Client: The target is a Roadblock/LC7 domain-containing protein from Deinococcus. What is its binding site like?

Consultant: It combines the exposed edge of a β-strand with a largely hydrophobic helical surface, bordered by several basic side chains.

Client: Here is the target sequence: MVAAPPTPDRVRQQAQMFVAGLSVLPGVTAACAFDPQGEPLTTPDLLSAQVGTYLKFLLTAAQTLAPHLRTGLPLKAAQLEFQDRVLVVCPFEGGFAAVLVRDTPGASSVKAWMRSRMG

The starting design is a 92-residue minibinder: SEFELLEFLFDRPDVFTLELEDDEFEFFPSKEESFEEFHESQASDPRRSALLRIFSEFVREILRHLASGGSEEFPEERLERYEEEVREVLSQ

This is the structural model for those sequences.
């Protein structure tokens, strides 16, 4: 039995579930999900579509590189640490989530949460 | 409040991390060591060093584009060039 590809409504519903769960984690100040083109799948409260487009390019470049840094392993997350906040970008089937958190322990919780939901 | 563009326009990240299933690759773009100097410290694996340099330059271009106010769309042609550069290294 081969599962059908997810429909647009199913992808959006999953994106809303991810953002809802991420938004209640300690230290998270913003979360948004984007489609593969960087367009928002959820309400872009603190993250704009323009940011989603740039994160798409960053994520695509990282995904191109990752299998060649460690053979056969896909990218699970990209993390950018700034002086007073951390941005975490996590791919999922149908898009990616972008999460702004206060610190690296919060970023670790975000990544663990996403991994537990993706299996 | 809103996620502010100023963080992307004027600051480089202190640490940039790519996480794979059971491994991590860290870059330190804001330390005294530049992206290029960091990649030179990986010289024992010239292929990996070249790939990391190409990636670091691409990330720097994204951040520079954001710092310019983002009035122009970041061109898809630059992503295609990045992908060609990666393929070129891999073919060696």
């Amino acid at each position: 039995m081969v599962a059908a590809p997810p429909t647009p409504d199913r992808v959006r519903q999953q994106a809303q579930m991810f953002v809802a769960g991420l938004s209640v984690l300690p230290g998270v100040t913003a979360a948004c999900a984007f489609d593969p083109q960087g367009e928002p799948l959820t309400t872009p409260d603190l993250l704009s579509a323009q940011v989603g487009t740039y994160l798409k390019f960053l994520l695509t470049a990282a995904q191109t590189l990752a299998p060649h840094l460690r053979t056969g392993l896909p990218l699970k997350a990209a993390q950018l640490e700034f002086q007073d906040r951390v941005l975490v970008v996590c791919p999922f089937e149908g898009g990616f989530a972008a999460v702004l958190v206060r610190d690296t322990p919060g970023a670790s919780s975000v990544k663990a949460w996403m991994r537990s939901r993706m299996g | 409040s809103e996620f502010e563009l100023l963080e992307f326009l004027f600051d480089r990240p202190d640490v940039f991390t790519l996480e794979l299933e059971d491994d991590e690759f860290e870059f330190f773009p804001s330390k005294e060591e530049s992206f290029e100097e960091f990649h030179e410290s990986q010289a024992s694996d010239p292929r990996r060093s070249a790939l990391l340099r190409i990636f670091s330059e691409f990330v720097r271009e994204i951040l520079r584009h954001l710092a310019s106010g983002g009035s122009e769309e970041f061109p898809e042609e630059r992503l295609e060039r990045y992908e060609e550069e990666v393929r070129e290294v891999l073919s060696q």

What are the comparisons based on?

Consultant: The structures are predicted, and every change in binding comes from a computational model's assessment of them, with nothing measured.

Client: Taking the starting design as the current lead, what does L52I+Y82I do?

Consultant: It is strongly disfavored by the calculation. Binder L52, in helix 3, rests against target L69, whereas isoleucine finds no steady partner. Binder Y82, in helix 4, lies against target A61 and T64 and hydrogen-bonds to the A61 backbone. Isoleucine has no hydroxyl for that bond and touches target L65 instead. Either loss could matter, and neither replacement is kept.

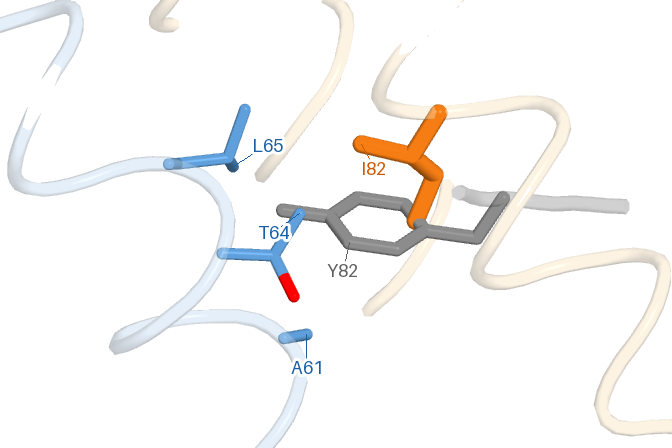
Binder Y82I beside target A61, T64 and L65, with the old side chain gray, the new one orange and target residues blue. Only one of the repeated predictions is pictured each time, with dashes for its possible hydrogen bonds; only those that persist from model to model count as bonds in the text.

Client: What about R48E, in helix 3?

Consultant: This is expected to help, and the design becomes the current lead. The binder's arginine hydrogen-bonds to the backbone of target L69. Glutamate lies against L69, hydrogen-bonds to the backbone of target R70 and forms a salt bridge with its side chain. Removing a positive charge beside R70 and offering a negative one is a plausible reason for the gain.

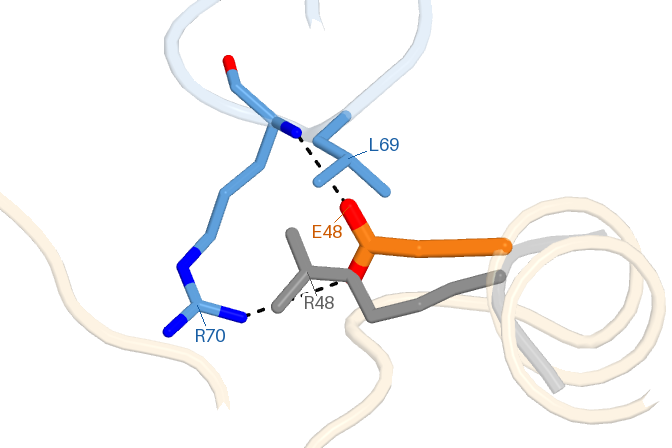
Binder R48E with target L69 and R70.

Client: How does D11Y+E19P+L51I+L79D fare?

Consultant: It scores far below the current lead and is dropped. The model cannot place this binder reliably, so only the old contacts offer clues. Binder E19 pairs its backbone with target K76 and A77 and forms salt bridges with K111 and R115; proline lacks both the amide hydrogen and the charge. L79D also puts a charge where leucine meets target F57 and T60. Both are suspects, but neither is isolated.

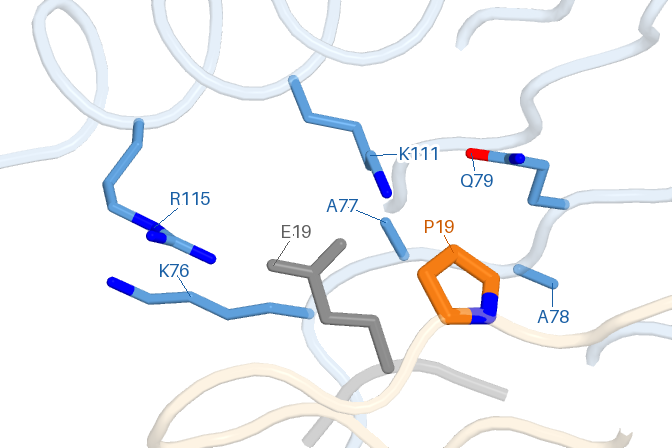
Binder E19P with target K76, A77, K111 and R115.

Client: And E2A+E21Q+D22F+E48Q?

Consultant: It scores about level with the current lead, which stays. The binder shifts on the target. In the loop after strand 1, its Q21 makes backbone bonds to target K76 and A77, and its F22 reaches beyond target L73 to A66, L69 and L75. Meanwhile binder Q48 gives up the bonds to target R70, and binder D14 loses its pairing with target E81. The gains and losses may cancel.

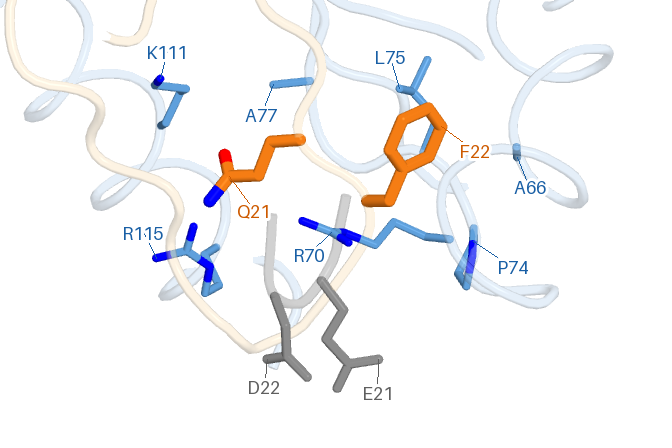
Binder D22F+E21Q near target A66, R70, L75 and A77, with the old binder laid onto the new pose.

Client: What comes of V15R+L66F?

Consultant: This design is more likely to bind, by the model, and takes over as the current lead. In binder strand 1, R15 keeps valine's backbone bond to target E81 and adds a salt bridge to it. In helix 3, the larger F66 touches target V51 as well as Y54. Charge pairing and wider hydrophobic contact are both plausible contributors.

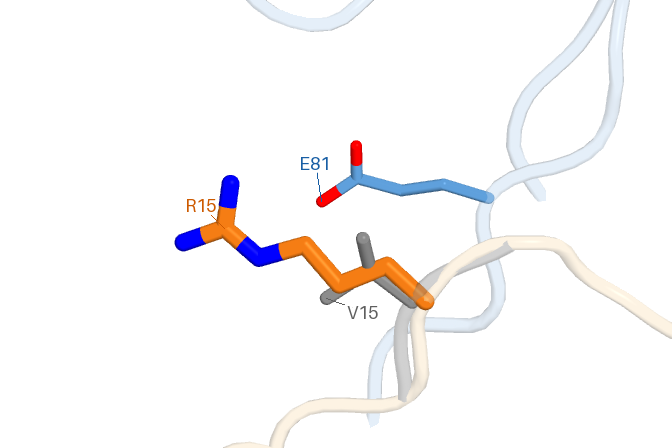
Binder V15R with target E81.

Client: How about F25Y+P75F?

Consultant: The calculation favors it, so both replacements join the current lead. In binder strand 2, Y25 preserves the ring's contact with target L69 and adds a hydrogen bond to R70. In helix 4, proline has no steady partner, but F75 settles against target Y54 and F57, an aromatic patch suited to another ring. The credit cannot be divided between them.

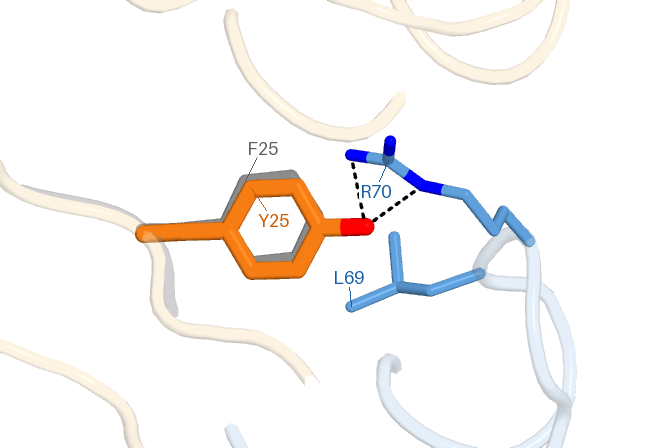
Binder F25Y with target L69 and R70.

Client: What does P13L do, in the loop before strand 1?

Consultant: The score hardly moves, and proline stays. Leucine keeps the contacts with target L80 and F82 and adds E81, while binder R15 loses its salt bridge to that glutamate. Either nonpolar side chain appears adequate here.

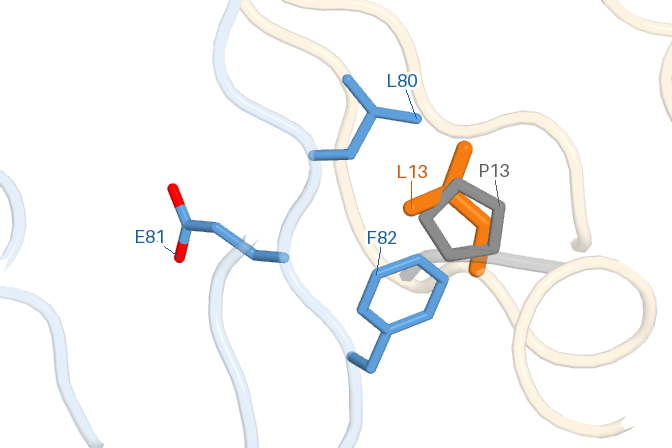
Binder P13L with target L80, E81 and F82.

Client: And F16K+E72L?

Consultant: That pair is expected to hurt and is left out. Binder F16, in strand 1, covers target A78 and L80; lysine keeps only L80 and brings a charge to a nonpolar surface. In helix 4, binder L72 retains glutamate's contact with target F57 but loses T53 and the salt bridge to K56. Each replacement seems a poorer chemical match.

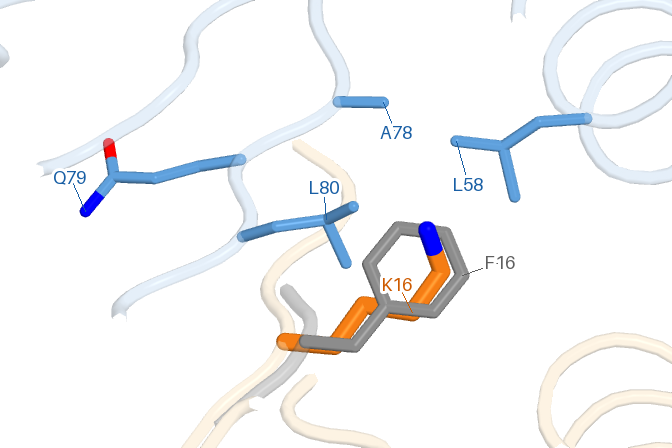
Binder F16K with target L58, A78, Q79 and L80.

Client: What happens with P13H+R47S+E48Y+I62Y?

Consultant: It is inferior by the score, so the current lead stands. Binder H13 keeps target F82 but loses L80, and binder S47 gives up a glancing contact with target H68. Binder Y48 stays on target L69 but lets go of R70. Binder Y62 gains a hydrogen bond to the backbone of target Y54, apparently too little to compensate.

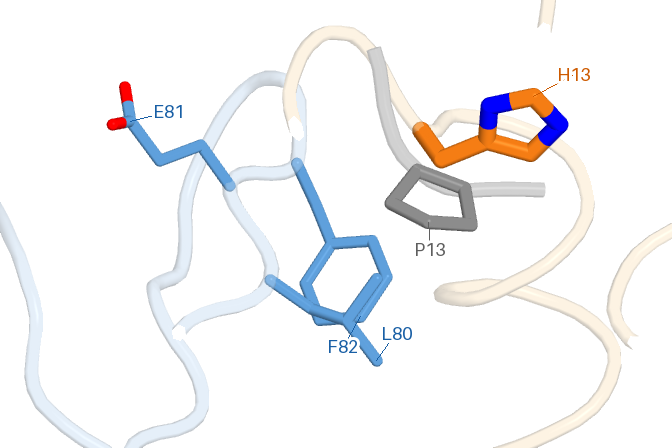
Binder P13H with target L80, E81 and F82.

Client: What is the prediction for E19K+F55W?

Consultant: The design is less likely to bind, by the model, and is set aside. Binder K19 preserves the strand pairing but loses the salt bridges to target K111 and R115, placing like charges together. Binder W55 meets the same target residues as phenylalanine: A61, A62 and L65. Charge reversal is the more evident explanation, though the bulkier ring could contribute.

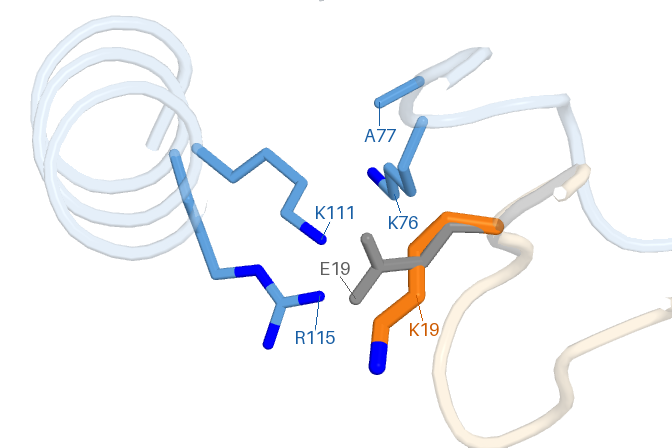
Binder E19K with target K76, A77, K111 and R115.

Client: How does F8E+L18I compare?

Consultant: The calculation has no real preference, and the current lead remains. In helix 1, binder E8 loses phenylalanine's contacts with target F82 and R85. In strand 1, binder I18 keeps target L75 but no longer reaches A62 or A78. The contacts do not explain why these losses cost so little.

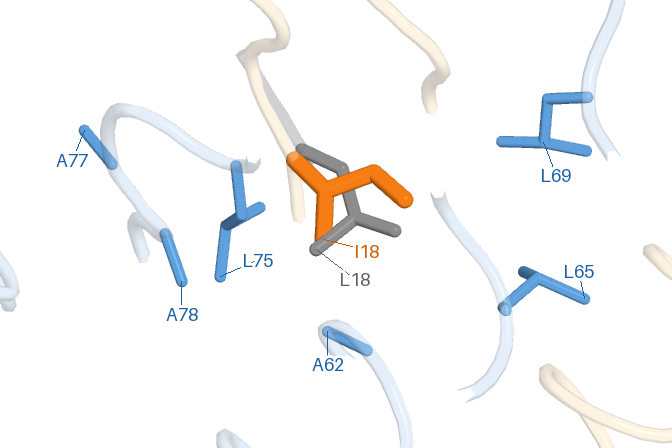
Binder L18I with target A62, L75 and A78.

Client: What about R12T?

Consultant: It is expected to make little difference and is not adopted. Arginine and threonine both merely graze target F82, which suggests that this binder loop position contributes little to the interface.

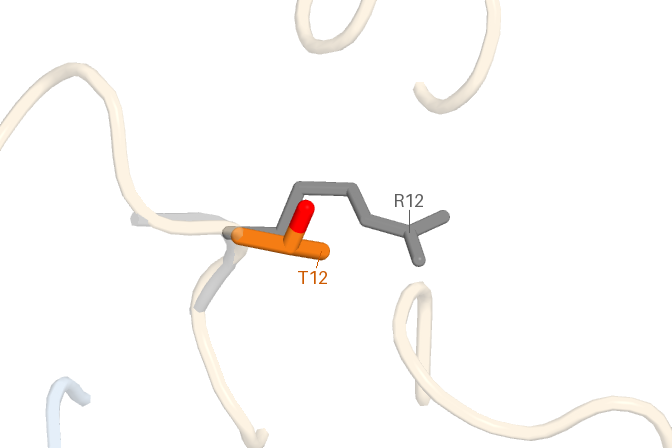
Binder R12T, with no target residue close enough to be drawn.

Client: And Y25R?

Consultant: It scores below the current lead, so tyrosine stays. Binder Y25 lies against target L69 and hydrogen-bonds to R70, whereas arginine only brushes R70. As the sole replacement, it accounts for the decline, probably by removing a ring from L69 and bringing a positive charge near another.

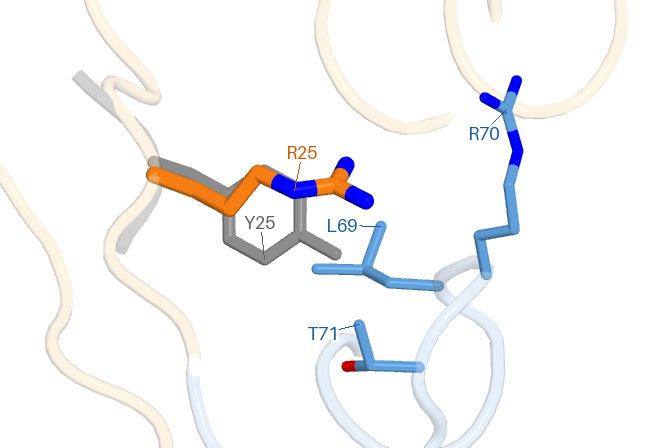
Binder Y25R with target L69, R70 and T71.

Client: What does R15I+L18I give?

Consultant: A near tie by the score, leaving the current lead in place. Binder I15 loses the salt bridge to target E81 but retains the backbone bond, and binder I18 again keeps only target L75. The salt bridge therefore looks dispensable in this setting, perhaps because β-branched isoleucine suits a strand.

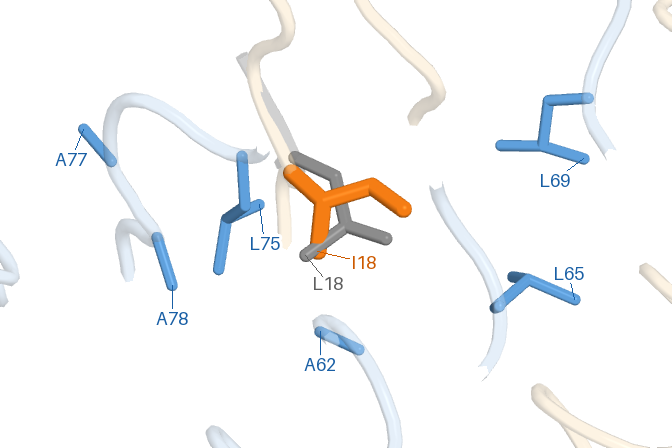
Binder L18I amid target A62, L65, L69, L75 and A78.

Client: How does L9W+E19W+D23V+Y82E do?

Consultant: The calculation disfavors it, and none of it carries forward. Binder W9 still touches target F82. Binder W19 keeps the strand pairing without the salt bridges to target K111 and R115, while binder V23 trades a salt bridge with target R70 for contact with T71. Binder E82 loses tyrosine's hydrogen bond and scarcely reaches target A61. Several losses coincide, so the cause is uncertain.

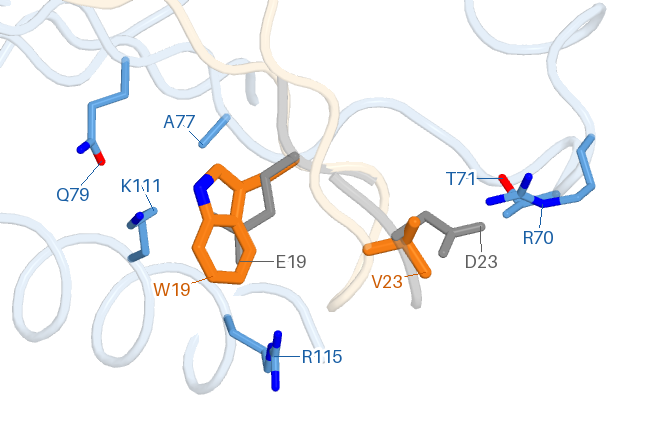
Binder E19W+D23V with target R70, T71, K111 and R115.

Client: What about E21G, in the loop after strand 1?

Consultant: It comes out about even in the calculation, and glutamate stays. Binder E21 touches target L73 and forms a salt bridge with K76; glycine only skims them. A salt bridge on a loop may be worth little when water competes for both charges.

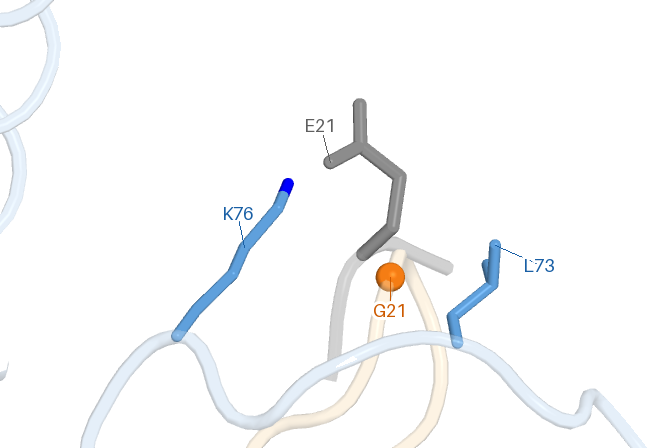
Binder E21G with target L73 and K76.

Client: What comes of F16L+D23V+I62L+F66A?

Consultant: This design is superior by the score and becomes the current lead. Binder L16 keeps target L80 but loses A78, and binder V23 again exchanges target R70 for T71. In helix 3, binder L62 reaches target F57 as well as L58, and binder A66 still touches target Y54. Binder L6 and F10 now meet Y54 too. Smaller side chains may let helix 1 settle closer, but no single replacement can claim the gain.

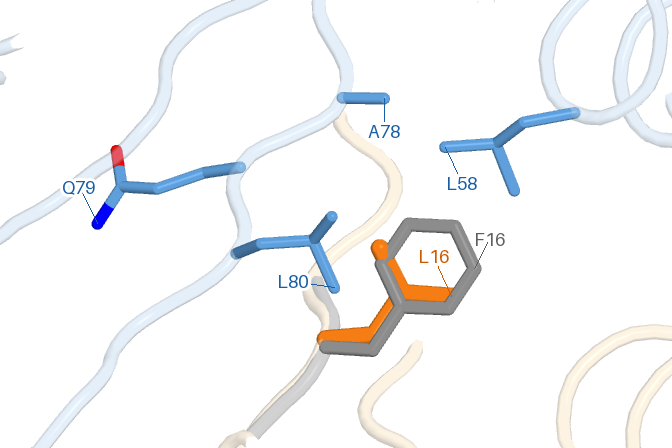
Binder F16L with target L58, A78, Q79 and L80.

Client: And D14E+L16Y?

Consultant: It is expected to hurt, so the current lead holds. Binder E14 keeps the backbone bond to target E81, and binder Y16 still meets target L80. Elsewhere, binder F8 loses its hydrogen bond to target R85, and binder L9 and L63 lose target L100 and L80, respectively. The larger, more polar tyrosine might disturb nearby packing, though its effect is not isolated.

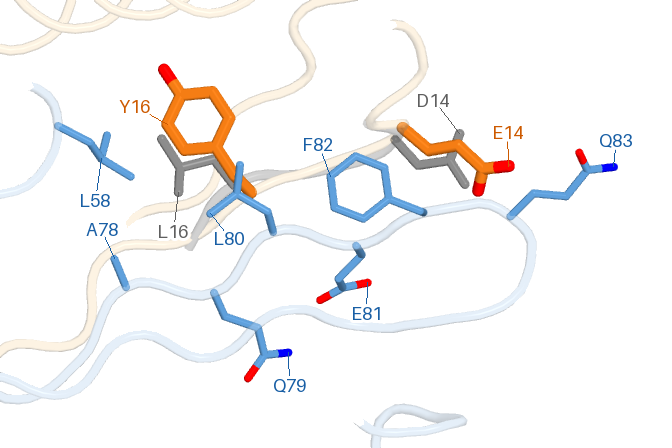
Binder D14E+L16Y with target L58, L80, E81 and F82.

Client: Which design is best overall?

Consultant: The one carrying V15R+F16L+D23V+F25Y+R48E+I62L+L66A+P75F relative to the start. It scores far above the starting design, and its interface is predicted with confidence.

Its sequence is: SEFELLEFLFDRPDRLTLELEDVEYEFFPSKEESFEEFHESQASDPRESALLRIFSEFVRELLRHAASGGSEEFFEERLERYEEEVREVLSQ

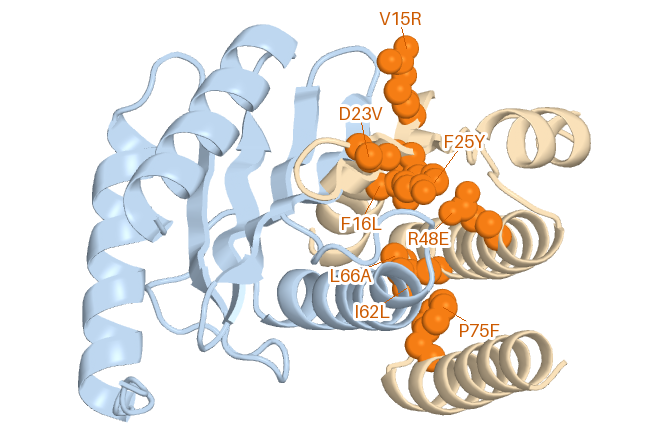
The whole final complex, with the target pale blue, the binder pale orange and side chains that differ from the start as orange spheres.

Client: What does this target want from a binder?

Consultant: The predictions favor a binder strand, positions 14 to 19, paired with the target's edge from K76 to E81. Nonpolar side chains at binder 13, 16, 18 and 20 cover the adjoining surface, including target L75 and L80. Along the target helix, the favored design sets binder F10 and F75 against Y54, binder F58, L62 and L79 against F57, and binder F55 and Y82 against A61. A large side chain at binder 66 appears unnecessary.

At the basic rim, the predictions favor glutamate at binder 48 and an aromatic ring at binder 25, both beside target L69 and R70. Arginine is disfavored at either position, and single replacements support both conclusions. Glutamate also appears preferable at binder 19, near target K111 and R115.

With less certainty, because the replacements come in groups, the predictions argue against proline in the pairing strand, lysine or tyrosine at binder 16, and giving up binder Y82. Binder loop positions 12 and 21 look tolerant of change.